Computational notebook: redesigning a minibinder against a Cohnella cholangitidis phosphotransferase

The target is a phosphotransferase from the bacterium Cohnella cholangitidis, and the sequence used may be only one domain of it. Enzymes of this broad class move phosphate groups between molecules. Everything below, structures and outcomes alike, is computed; no effect described here has been tested at the bench.

Target sequence: MDSAHPLCTADRVKSFCTAPPAEFIEVAEELRSIGGAIQGFRALLDTFRTLPHQLIHGDINHSNSLVSGADSNRLAAILDFEFCTWDLRVMEIAVMISGFLNGNDVMAKIELFLRGAGEQLSLDRAEIEAIPSLVRLRNLDVFLHFLGRYWDGVDDLSVLLEQTRSVHEGLSELKRVEERLSELSFRYLMP

The binder is a 64-residue minibinder that meets the target mainly through its strands.

Starting binder sequence: EIDILFLKAKDDEELEIIKEQIESNPNVLSVKVKRLSDNIVDIYVKYIHEGVEYEAIFKVFIFR

Computed backbone of the complex, before any changes:
């Protein structure tokens, strides 16, 4: 993740999160928490080498956006995505779950999704065990994405402030639900 | 071999947009929609890629 965006070097990200500019004072605690999660996540990188190789590369950044327009290649993009995703099944699950964390009825949505997904696929134990960590990774990647956009001058301050709060909220919710998430993942995704 | 893709939609209007986008692709041979519940719809797609026929299920979760 950090190596995929040249402006988000580990040292620069760490410095920003631990000693943010004054205009970020209202999210200083959130930034410290996110920075700690990033540092903690680095200890897990070798564990993720037992998962499909695509977890480390760009497919983590997939978008679920709808495409409008007659000449759109949306289906071909979805089909091309599907050809790539057979190696990314667990990351697709993590991306979907990460999207529930900032809303209502989080555990109900997680169970509904896992039950539906389990109708079509099963995962091995290592993949299932990784799901909570991959949801965490997805949240951190969203933060790093918006941090990079802010540094590039693409987004203004208010966008990064909002995303910082949203990512921190999602990480906090994940901590509250991750034992239950793991239980349901084994229940519905194990062969 | 059947490939699986998970999609989300906020309502049936987004579901219809997804379905129409799939149906409009020239490589798609057929689309069959099967509603499993108020919240889950499976879209069965046969398509051609590089002269080979494939099948996929687009499982759409509707979270209102």
């Amino acid at each position: 993740m950090d190596s995929a965006h040249p402006l988000c070097t580990a040292d620069r990200v760490k410095s920003f999160c631990t000693a943010p500019p004054a205009e970020f004072i209202e999210v200083a605690e959130e930034l410290r928490s996110i920075g700690g999660a990033i540092q903690g996540f680095r200890a897990l990188l070798d564990t993720f080498r037992t998962l499909p190789h695509q977890l480390i590369h760009g497919d983590i950044n997939h978008s679920n956006s709808l495409v409008s327009g007659a000449d759109s290649n949306r289906l071909a993009a979805i089909l091309d995505f599907e050809f790539c995703t057979w190696d990314l099944r667990v990351m697709e699950i993590a991306v979907m779950i990460s999207g529930f964390l900032n809303g209502n009825d989080v555990m109900a949505k997680i169970e509904l999704f896992l039950r539906g997904a389990g109708e079509q696929l099963s995962l091995d134990r290592a993949e299932i065990e990784a799901i909570p960590s991959l949801v965490r990774l997805r949240n951190l990647d969203v933060f790093l994405h918006f941090l990079g956009r802010y540094w590039d001058g693409v987004d203004d301050l208010s966008v990064l402030l909002e995303q910082t709060r949203s990512v921190h909220e999602g990480l906090s919710e994940l901590k509250r639900v991750e034992e239950r998430l793991s239980e349901l993942s084994f229940r519905y995704l194990m062969p | 071999e059947i490939d699986i893709l998970f999609l989300k939609a906020k309502d049936d209007e987004e579901l219809e947009i997804i379905k129409e986008q799939i149906e409009s692709n020239p490589n798609v041979l057929s689309v069959k929609v099967k509603r499993l519940s108020d919240n889950i719809v499976d879209i069965y797609v046969k398509y051609i890629h590089e002269g080979v026929e494939y099948e996929a299920i687009f499982k759409v979760f509707i979270f209102r």

The site is largely helical and greasy. In the starting model, the binder's Phe6, Phe61 and Phe63 lie against a target patch that includes Phe100, Leu112, Phe113, Gly116 and Ala117, while its Leu5, Ile22 and Phe58 lie near target Leu75, Ile78 and Leu79. Charge sits around this surface too: target Glu82, Lys109 and Glu119. Each round below alters the best design so far and is judged against it.

Round 1. The change is Phe58Tyr, on strand 4. Binding to the target after Phe58Tyr: improved, tentatively, by prediction. It becomes the best design so far. Phe58 rests on target Leu75 and Leu79, and Tyr58 rests on the same two leucines. The aromatic ring is kept, which probably explains why the change is tolerated, but the contacts do not show where the gain comes from.

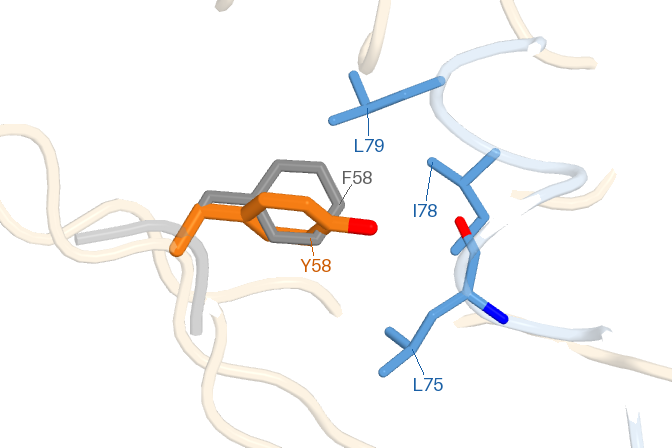
Close-up of Phe58Tyr near target Leu75, Ile78 and Leu79, with the old side chain gray, the new one orange and the target's residues blue. Here and below, any dashes link polar atoms that lie close in one sampled model; the text counts only contacts that most of the models share.

Round 2. Three changes come together: Asp3Leu on strand 1, Asp42Leu on strand 3 and Phe63Gly on strand 4. Regarding the target, this variant is predicted to be a far worse binder than the best design so far, which stands. Asp3 had a salt bridge with target Arg74 and contact with Leu75; Asp42 only grazed Gln120; Phe63 covered Phe100, Lys109 and Leu112. The model finds no reliable placement for the variant. Glycine has no side chain to cover that last patch, a likely contributor, though the three changes cannot be separated.

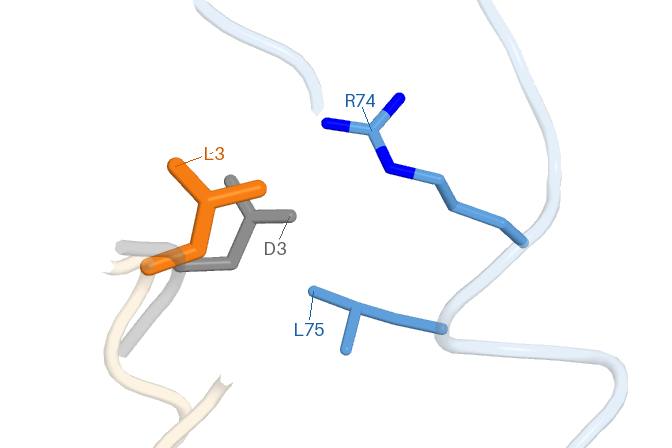
Close-up of Asp3Leu, the variant laid onto the earlier design's pose, with target Arg74 and Leu75.

Round 3. The binder is changed by Ile18Leu on helix 1, with Phe61Leu and Phe63Tyr on strand 4. What follows for binding, in the model, is impairment, and a large one. The best design so far is kept. Ile18 had no lasting contact with the target, whereas Phe61 lay on target Phe113 and Gly116, and Phe63 on Phe100, Lys109 and Leu112. None of the replacements can be placed with confidence. Losing one ring and adding a hydroxyl to the other may both disturb this greasy patch, but the round does not say which matters.

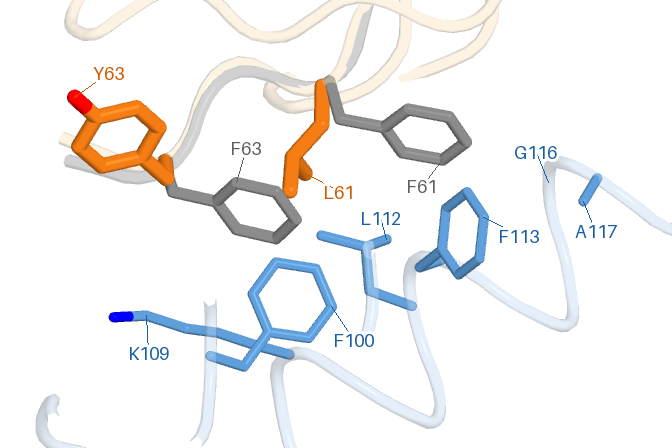
Close-up of Phe61Leu and Phe63Tyr, laid onto the earlier design's pose, with target Phe100, Lys109, Leu112, Phe113, Gly116 and Ala117.

Round 4. The changes are His49Trp on strand 3 and Phe61Gln on strand 4. Binding to the target after this pair: greatly reduced, tentatively, by prediction. Neither change is carried forward. His49 had been against target Arg74, and Phe61 against Phe113 and Gly116; the altered binder has no dependable pose. A polar glutamine is probably a poor substitute for phenylalanine beside Phe113, although the tryptophan may share the blame.

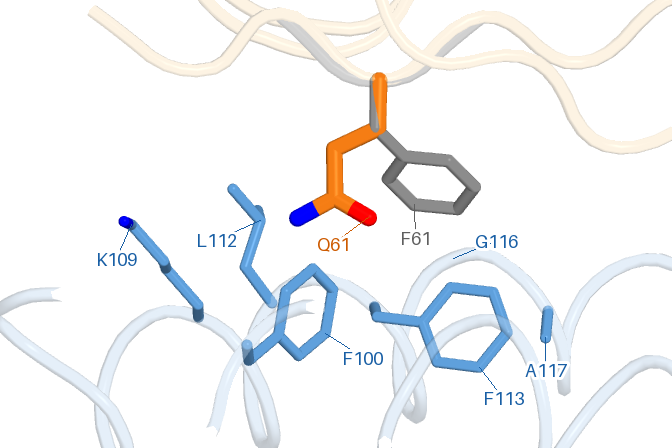
Close-up of Phe61Gln, laid onto the earlier design's pose, with target Phe100, Lys109, Leu112, Phe113, Gly116 and Ala117.

Round 5. The single change is Lys59Glu, on strand 4. Regarding the target, the Lys59Glu variant is predicted to be a far worse binder than the best design so far, so Lys59 stays. Lys59 formed a salt bridge with target Glu119 and lay along Gly116 and Gln120. With Glu59 the model cannot settle the interface. The likeliest reason is charge: an attraction to Glu119 becomes a repulsion.

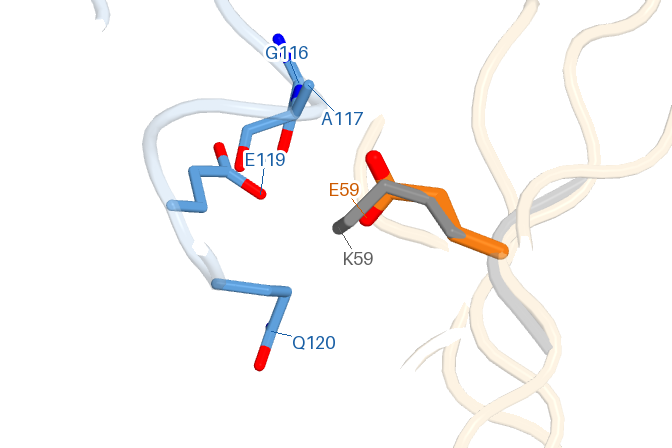
Close-up of Lys59Glu, laid onto the earlier design's pose, with target Gly116, Ala117, Glu119 and Gln120.

Round 6. The binder is changed by Ile18Leu alone, on helix 1. What follows for binding is, by prediction, no net effect, and the best design so far remains in place. Neither Ile18 nor Leu18 keeps a steady contact with the target, although the modelled pose moves. Swapping similar greasy residues away from the interface plausibly matters little, so this change is unlikely to account for the loss in round 3.

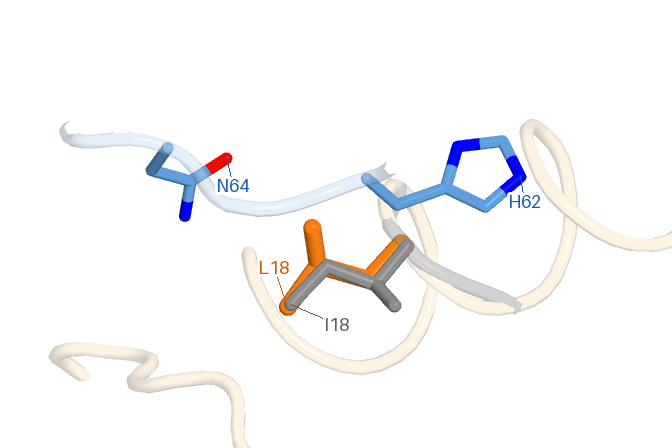
Close-up of Ile18Leu, the old binder laid onto the new pose, with target His62 and Asn64.

Round 7. The changes are Phe6Thr on strand 1 and Tyr47Glu on strand 3. Binding to the target after this pair: greatly reduced, tentatively, by prediction. The best design so far is unchanged. Phe6 reached target Ile93, Phe113, Ala117 and Leu121; Tyr47 hydrogen-bonded to Arg74 and lay on Leu75 and Ile78. No trustworthy pose survives. Small, polar threonine probably cannot fill the space of Phe6, but the part played by Glu47 is not isolated.

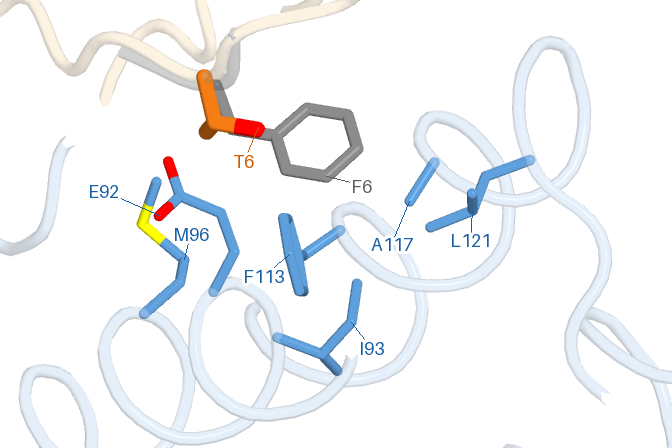
Close-up of Phe6Thr, laid onto the earlier design's pose, with target Glu92, Ile93, Met96, Phe113, Ala117 and Leu121.

Round 8. The change is Ile40Lys, on strand 3. Regarding the target, the Ile40Lys variant is predicted to be a far worse binder than the best design so far, and it is dropped. Ile40 sat against target Leu112; Lys40 leaves the model without a firm interface. A positive charge is likely a poor partner for that leucine.

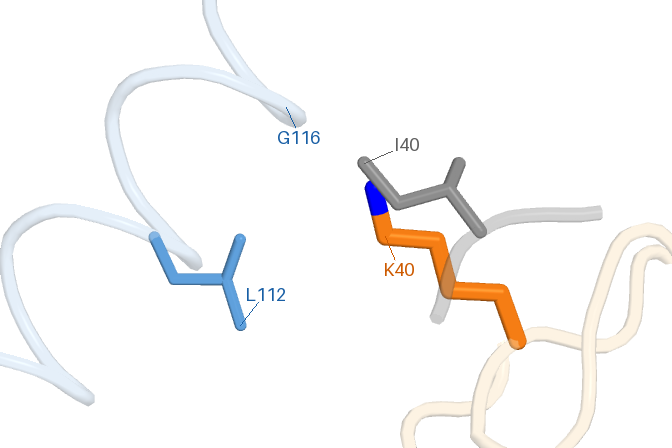
Close-up of Ile40Lys with target Leu112 and Gly116.

Round 9. The binder is changed by Phe6Pro, on strand 1. What follows for binding, in the model, is severe impairment, so Phe6 is retained. Phe6 touched target Ile93, Phe113, Ala117 and Leu121, and with Pro6 the placement is no longer reliable. Proline lacks both the aromatic ring and the backbone hydrogen that strands use for pairing, which probably makes it doubly unsuitable.

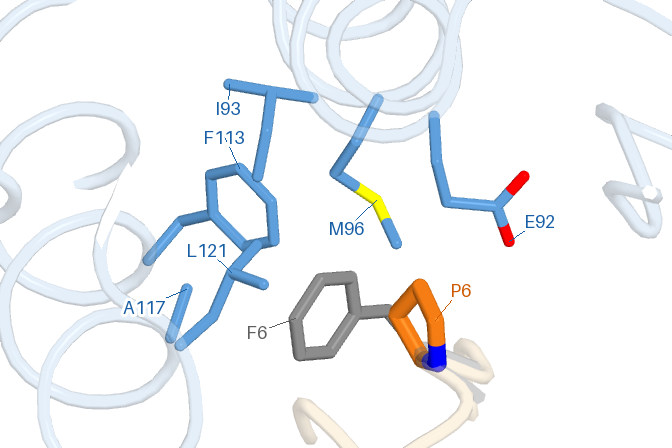
Close-up of Phe6Pro, laid onto the earlier design's pose, with target Glu92, Ile93, Met96, Phe113, Ala117 and Leu121.

Round 10. The changes are Tyr47Met on strand 3 and Phe61Tyr on strand 4. Binding to the target after this pair: unchanged, tentatively, by prediction. The pair is not carried forward. Tyr47 gives up target Arg74, Leu75 and Ile78, and Met47 meets His57 and Phe81 instead. Phe61 had Phe113 and Gly116; Tyr61 keeps Phe113, adds Met96 and hydrogen-bonds to the backbone of Phe113 and Ala117. As the pose moves, Lys59 loses its salt bridge with Glu119 and Ile40 leaves Leu112, while Asp3, Leu5 and Phe6 gain contacts. Gains and losses may simply offset each other.

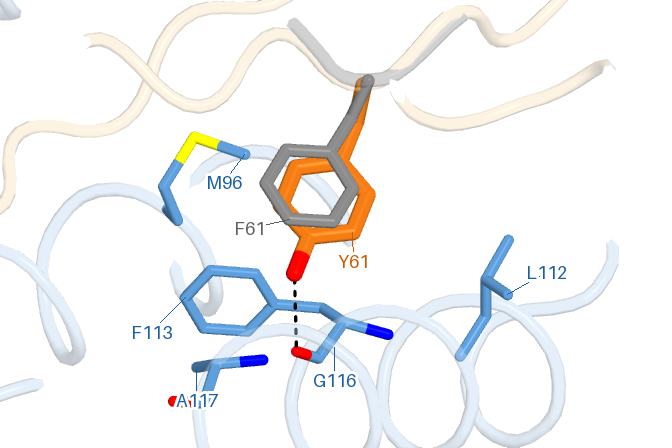
Close-up of Phe61Tyr with target Met96, Leu112, Phe113, Gly116 and Ala117.

Round 11. The changes are Asp42Asn on strand 3 and Tyr54Leu on strand 4. Regarding the target, this variant is predicted to be a better binder than the best design so far, and it takes that place. Asn42 grazes target Gln120 just as Asp42 did. Tyr54 lay on Arg74, while Leu54 only brushes Leu55. The pose moves and Tyr58 picks up Ile60. These contacts do not explain the gain, nor can it be assigned to either change.

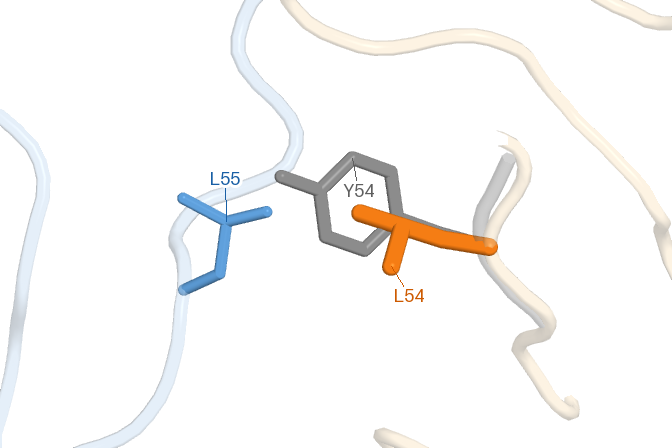
Close-up of Tyr54Leu, the old binder laid onto the new pose, with target Leu55.

Round 12. The binder is changed by Lys8Phe on strand 1 and Phe63Ile on strand 4. What follows for binding, in the model, is impairment, again large. Both changes are set aside. Lys8 lay on target Met96, and Phe63 on Phe100, Lys109 and Leu112; the new pair yields no convincing pose. Isoleucine lacks the flat ring of Phe63, a possible cause, but Phe8 could equally be at fault.

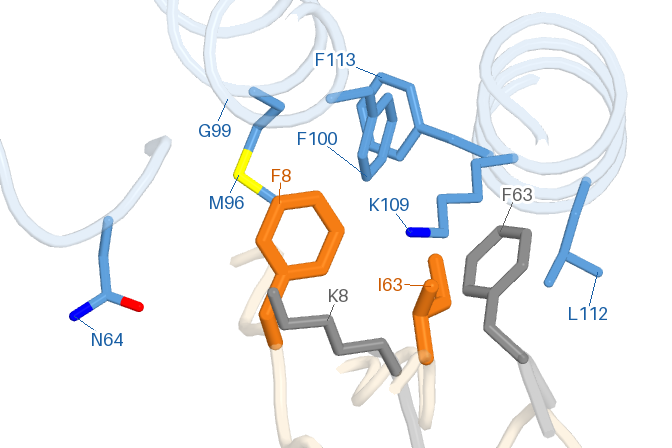
Close-up of Phe63Ile and Lys8Phe with target Asn64, Met96, Gly99, Phe100, Lys109, Leu112 and Phe113.

Round 13. Three changes arrive together: Asp3Ile and Leu7Phe on strand 1, and Lys59Met on strand 4. Binding to the target after this set: improved, tentatively, by prediction. All three are carried forward. Asp3 rested on target His57, and Ile3 just brushes Gln54 and Leu55. Leu7 and Phe7 both touch Met96 only lightly. Lys59 gives up its salt bridge with Glu119 and its hydrogen bonds to Gln120 and the backbone of Gly116; Met59 keeps Gln120 and gains Ala117. An uncharged, greasy side chain may suit Ala117 well, but the gain belongs to the set.

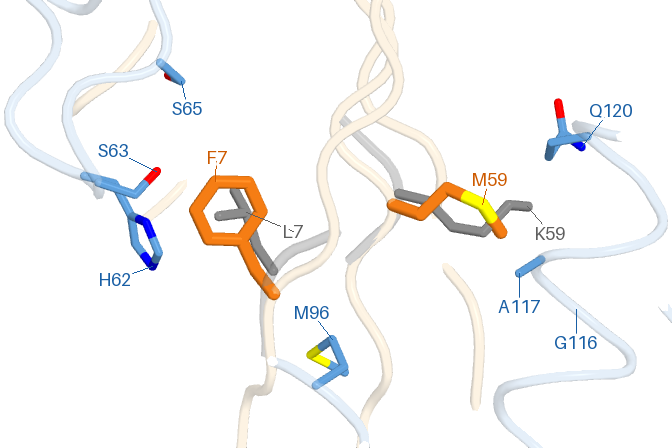
Close-up of Lys59Met and Leu7Phe with target His62, Ser63, Ser65, Met96, Gly116, Ala117 and Gln120.

Round 14. The change is Phe6Met, on strand 1. Regarding the target, the Phe6Met variant is predicted to be a far worse binder than the best design so far, and Phe6 stays. Phe6 spans target Glu92, Ile93, Met96, Phe113, Ala117 and Leu121. Met6 keeps the first four, with its backbone hydrogen-bonding to Glu92, but loses Ala117 and Leu121; Leu5 also leaves Glu92. Methionine is greasy but has no ring, which probably costs coverage here.

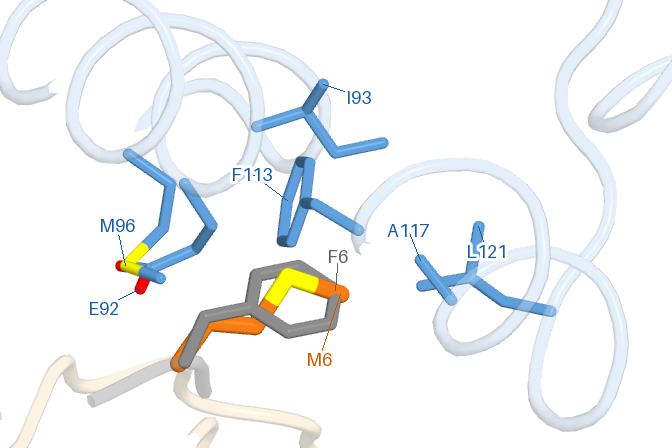
Close-up of Phe6Met with target Glu92, Ile93, Met96, Phe113, Ala117 and Leu121.

Round 15. The binder is changed by Ile57Thr, on strand 4. What follows for binding is, by prediction, plain impairment, and Ile57 is kept. Ile57 only skimmed target Gln120; Thr57 has no lasting contact at all. The pose moves, bringing Leu5 to His57 and Tyr47 to Phe81, yet this does not compensate. Threonine's smaller, more polar side chain is a plausible reason.

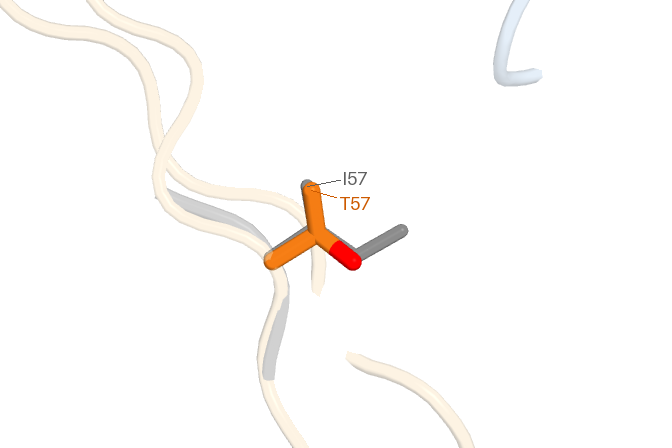
Close-up of Ile57Thr, the old binder laid onto the new pose, with no target residue close enough to be drawn.

Round 16. The change is Ile57Leu, at the same position. Binding to the target after Ile57Leu: improved, tentatively, by prediction. It becomes the best design so far. Where Ile57 skimmed target Gln120, Leu57 rests firmly on it, and the pose moves. The two side chains are equal in size but branch differently, which may be what lets leucine make the fuller contact.

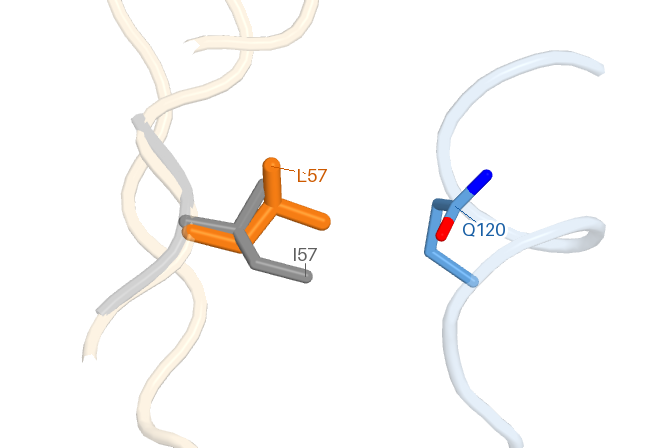
Close-up of Ile57Leu, the old binder laid onto the new pose, with target Gln120.

Round 17. Three changes come together: Ile3His on strand 1, Asn42Asp on strand 3 and Leu57Ile on strand 4. Regarding the target, this variant is predicted to be a far worse binder than the best design so far, which stands. His3 gains contact with target Gln54, and Asp42 hydrogen-bonds to Gln120, but Ile57 slips back to a light touch on Gln120 and Leu5 leaves Glu92. The weaker greasy contact may contribute. Asp42 and Ile57 both featured in earlier best designs, so His3 is the only untried residue, but its share is not isolated.

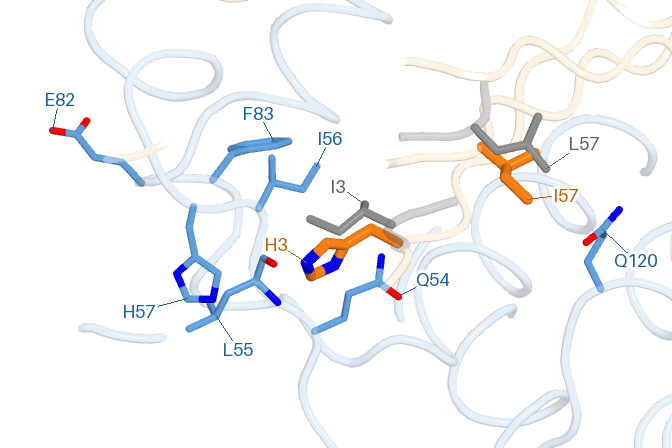
Close-up of Ile3His and Leu57Ile with target Gln54, Leu55, Ile56, His57, Glu82, Phe83 and Gln120.

The overall best is therefore the round 16 design, predicted to be a far better binder than the start. It carries Asp3Ile, Leu7Phe, Asp42Asn, Tyr54Leu, Ile57Leu, Phe58Tyr and Lys59Met.

Final binder sequence: EIIILFFKAKDDEELEIIKEQIESNPNVLSVKVKRLSDNIVNIYVKYIHEGVELEALYMVFIFR

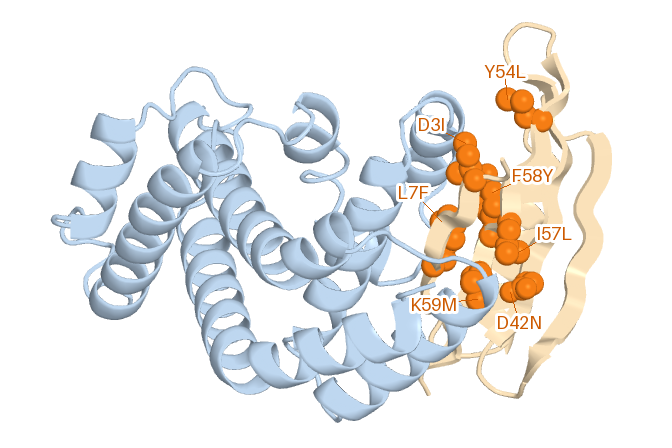
The whole final complex, target pale blue and binder pale orange, with the side chains that differ from the start as orange spheres.

What this target wants from a binder

The predictions favor a greasy, ring-rich face on strands 1 and 4, set against the target's helices. Position 6 is the clearest case: phenylalanine spans target Ile93, Met96, Phe113, Ala117 and Leu121, and proline or methionine alone costs a great deal, as does threonine in a pair. Phenylalanine is also favored at 61, against target Met96, Phe113 and Gly116; tyrosine there is tolerated alongside Tyr47Met, while leucine and glutamine appear only in losing combinations. At 63, by target Phe100, Lys109 and Leu112, phenylalanine is the safe choice, since glycine, tyrosine and isoleucine all came with large losses, though never alone.

Around these rings, smaller choices count. Position 57 favors leucine over isoleucine, and isoleucine over threonine, beside target Gln120. Position 58 favors tyrosine over phenylalanine, by target Leu75. Position 40 wants isoleucine rather than lysine. Position 59 accepts lysine, and methionine came with a gain, but glutamate near target Glu119 is to be avoided. Lysine is worth keeping at 8, where the final model has it on target Met96 and hydrogen-bonded to the backbone of Gly99; its one replacement, phenylalanine, failed in company. Position 3 stays unsettled: isoleucine came with a gain, leucine and histidine with losses, always among other changes. Position 18, away from the target, seems indifferent between isoleucine and leucine.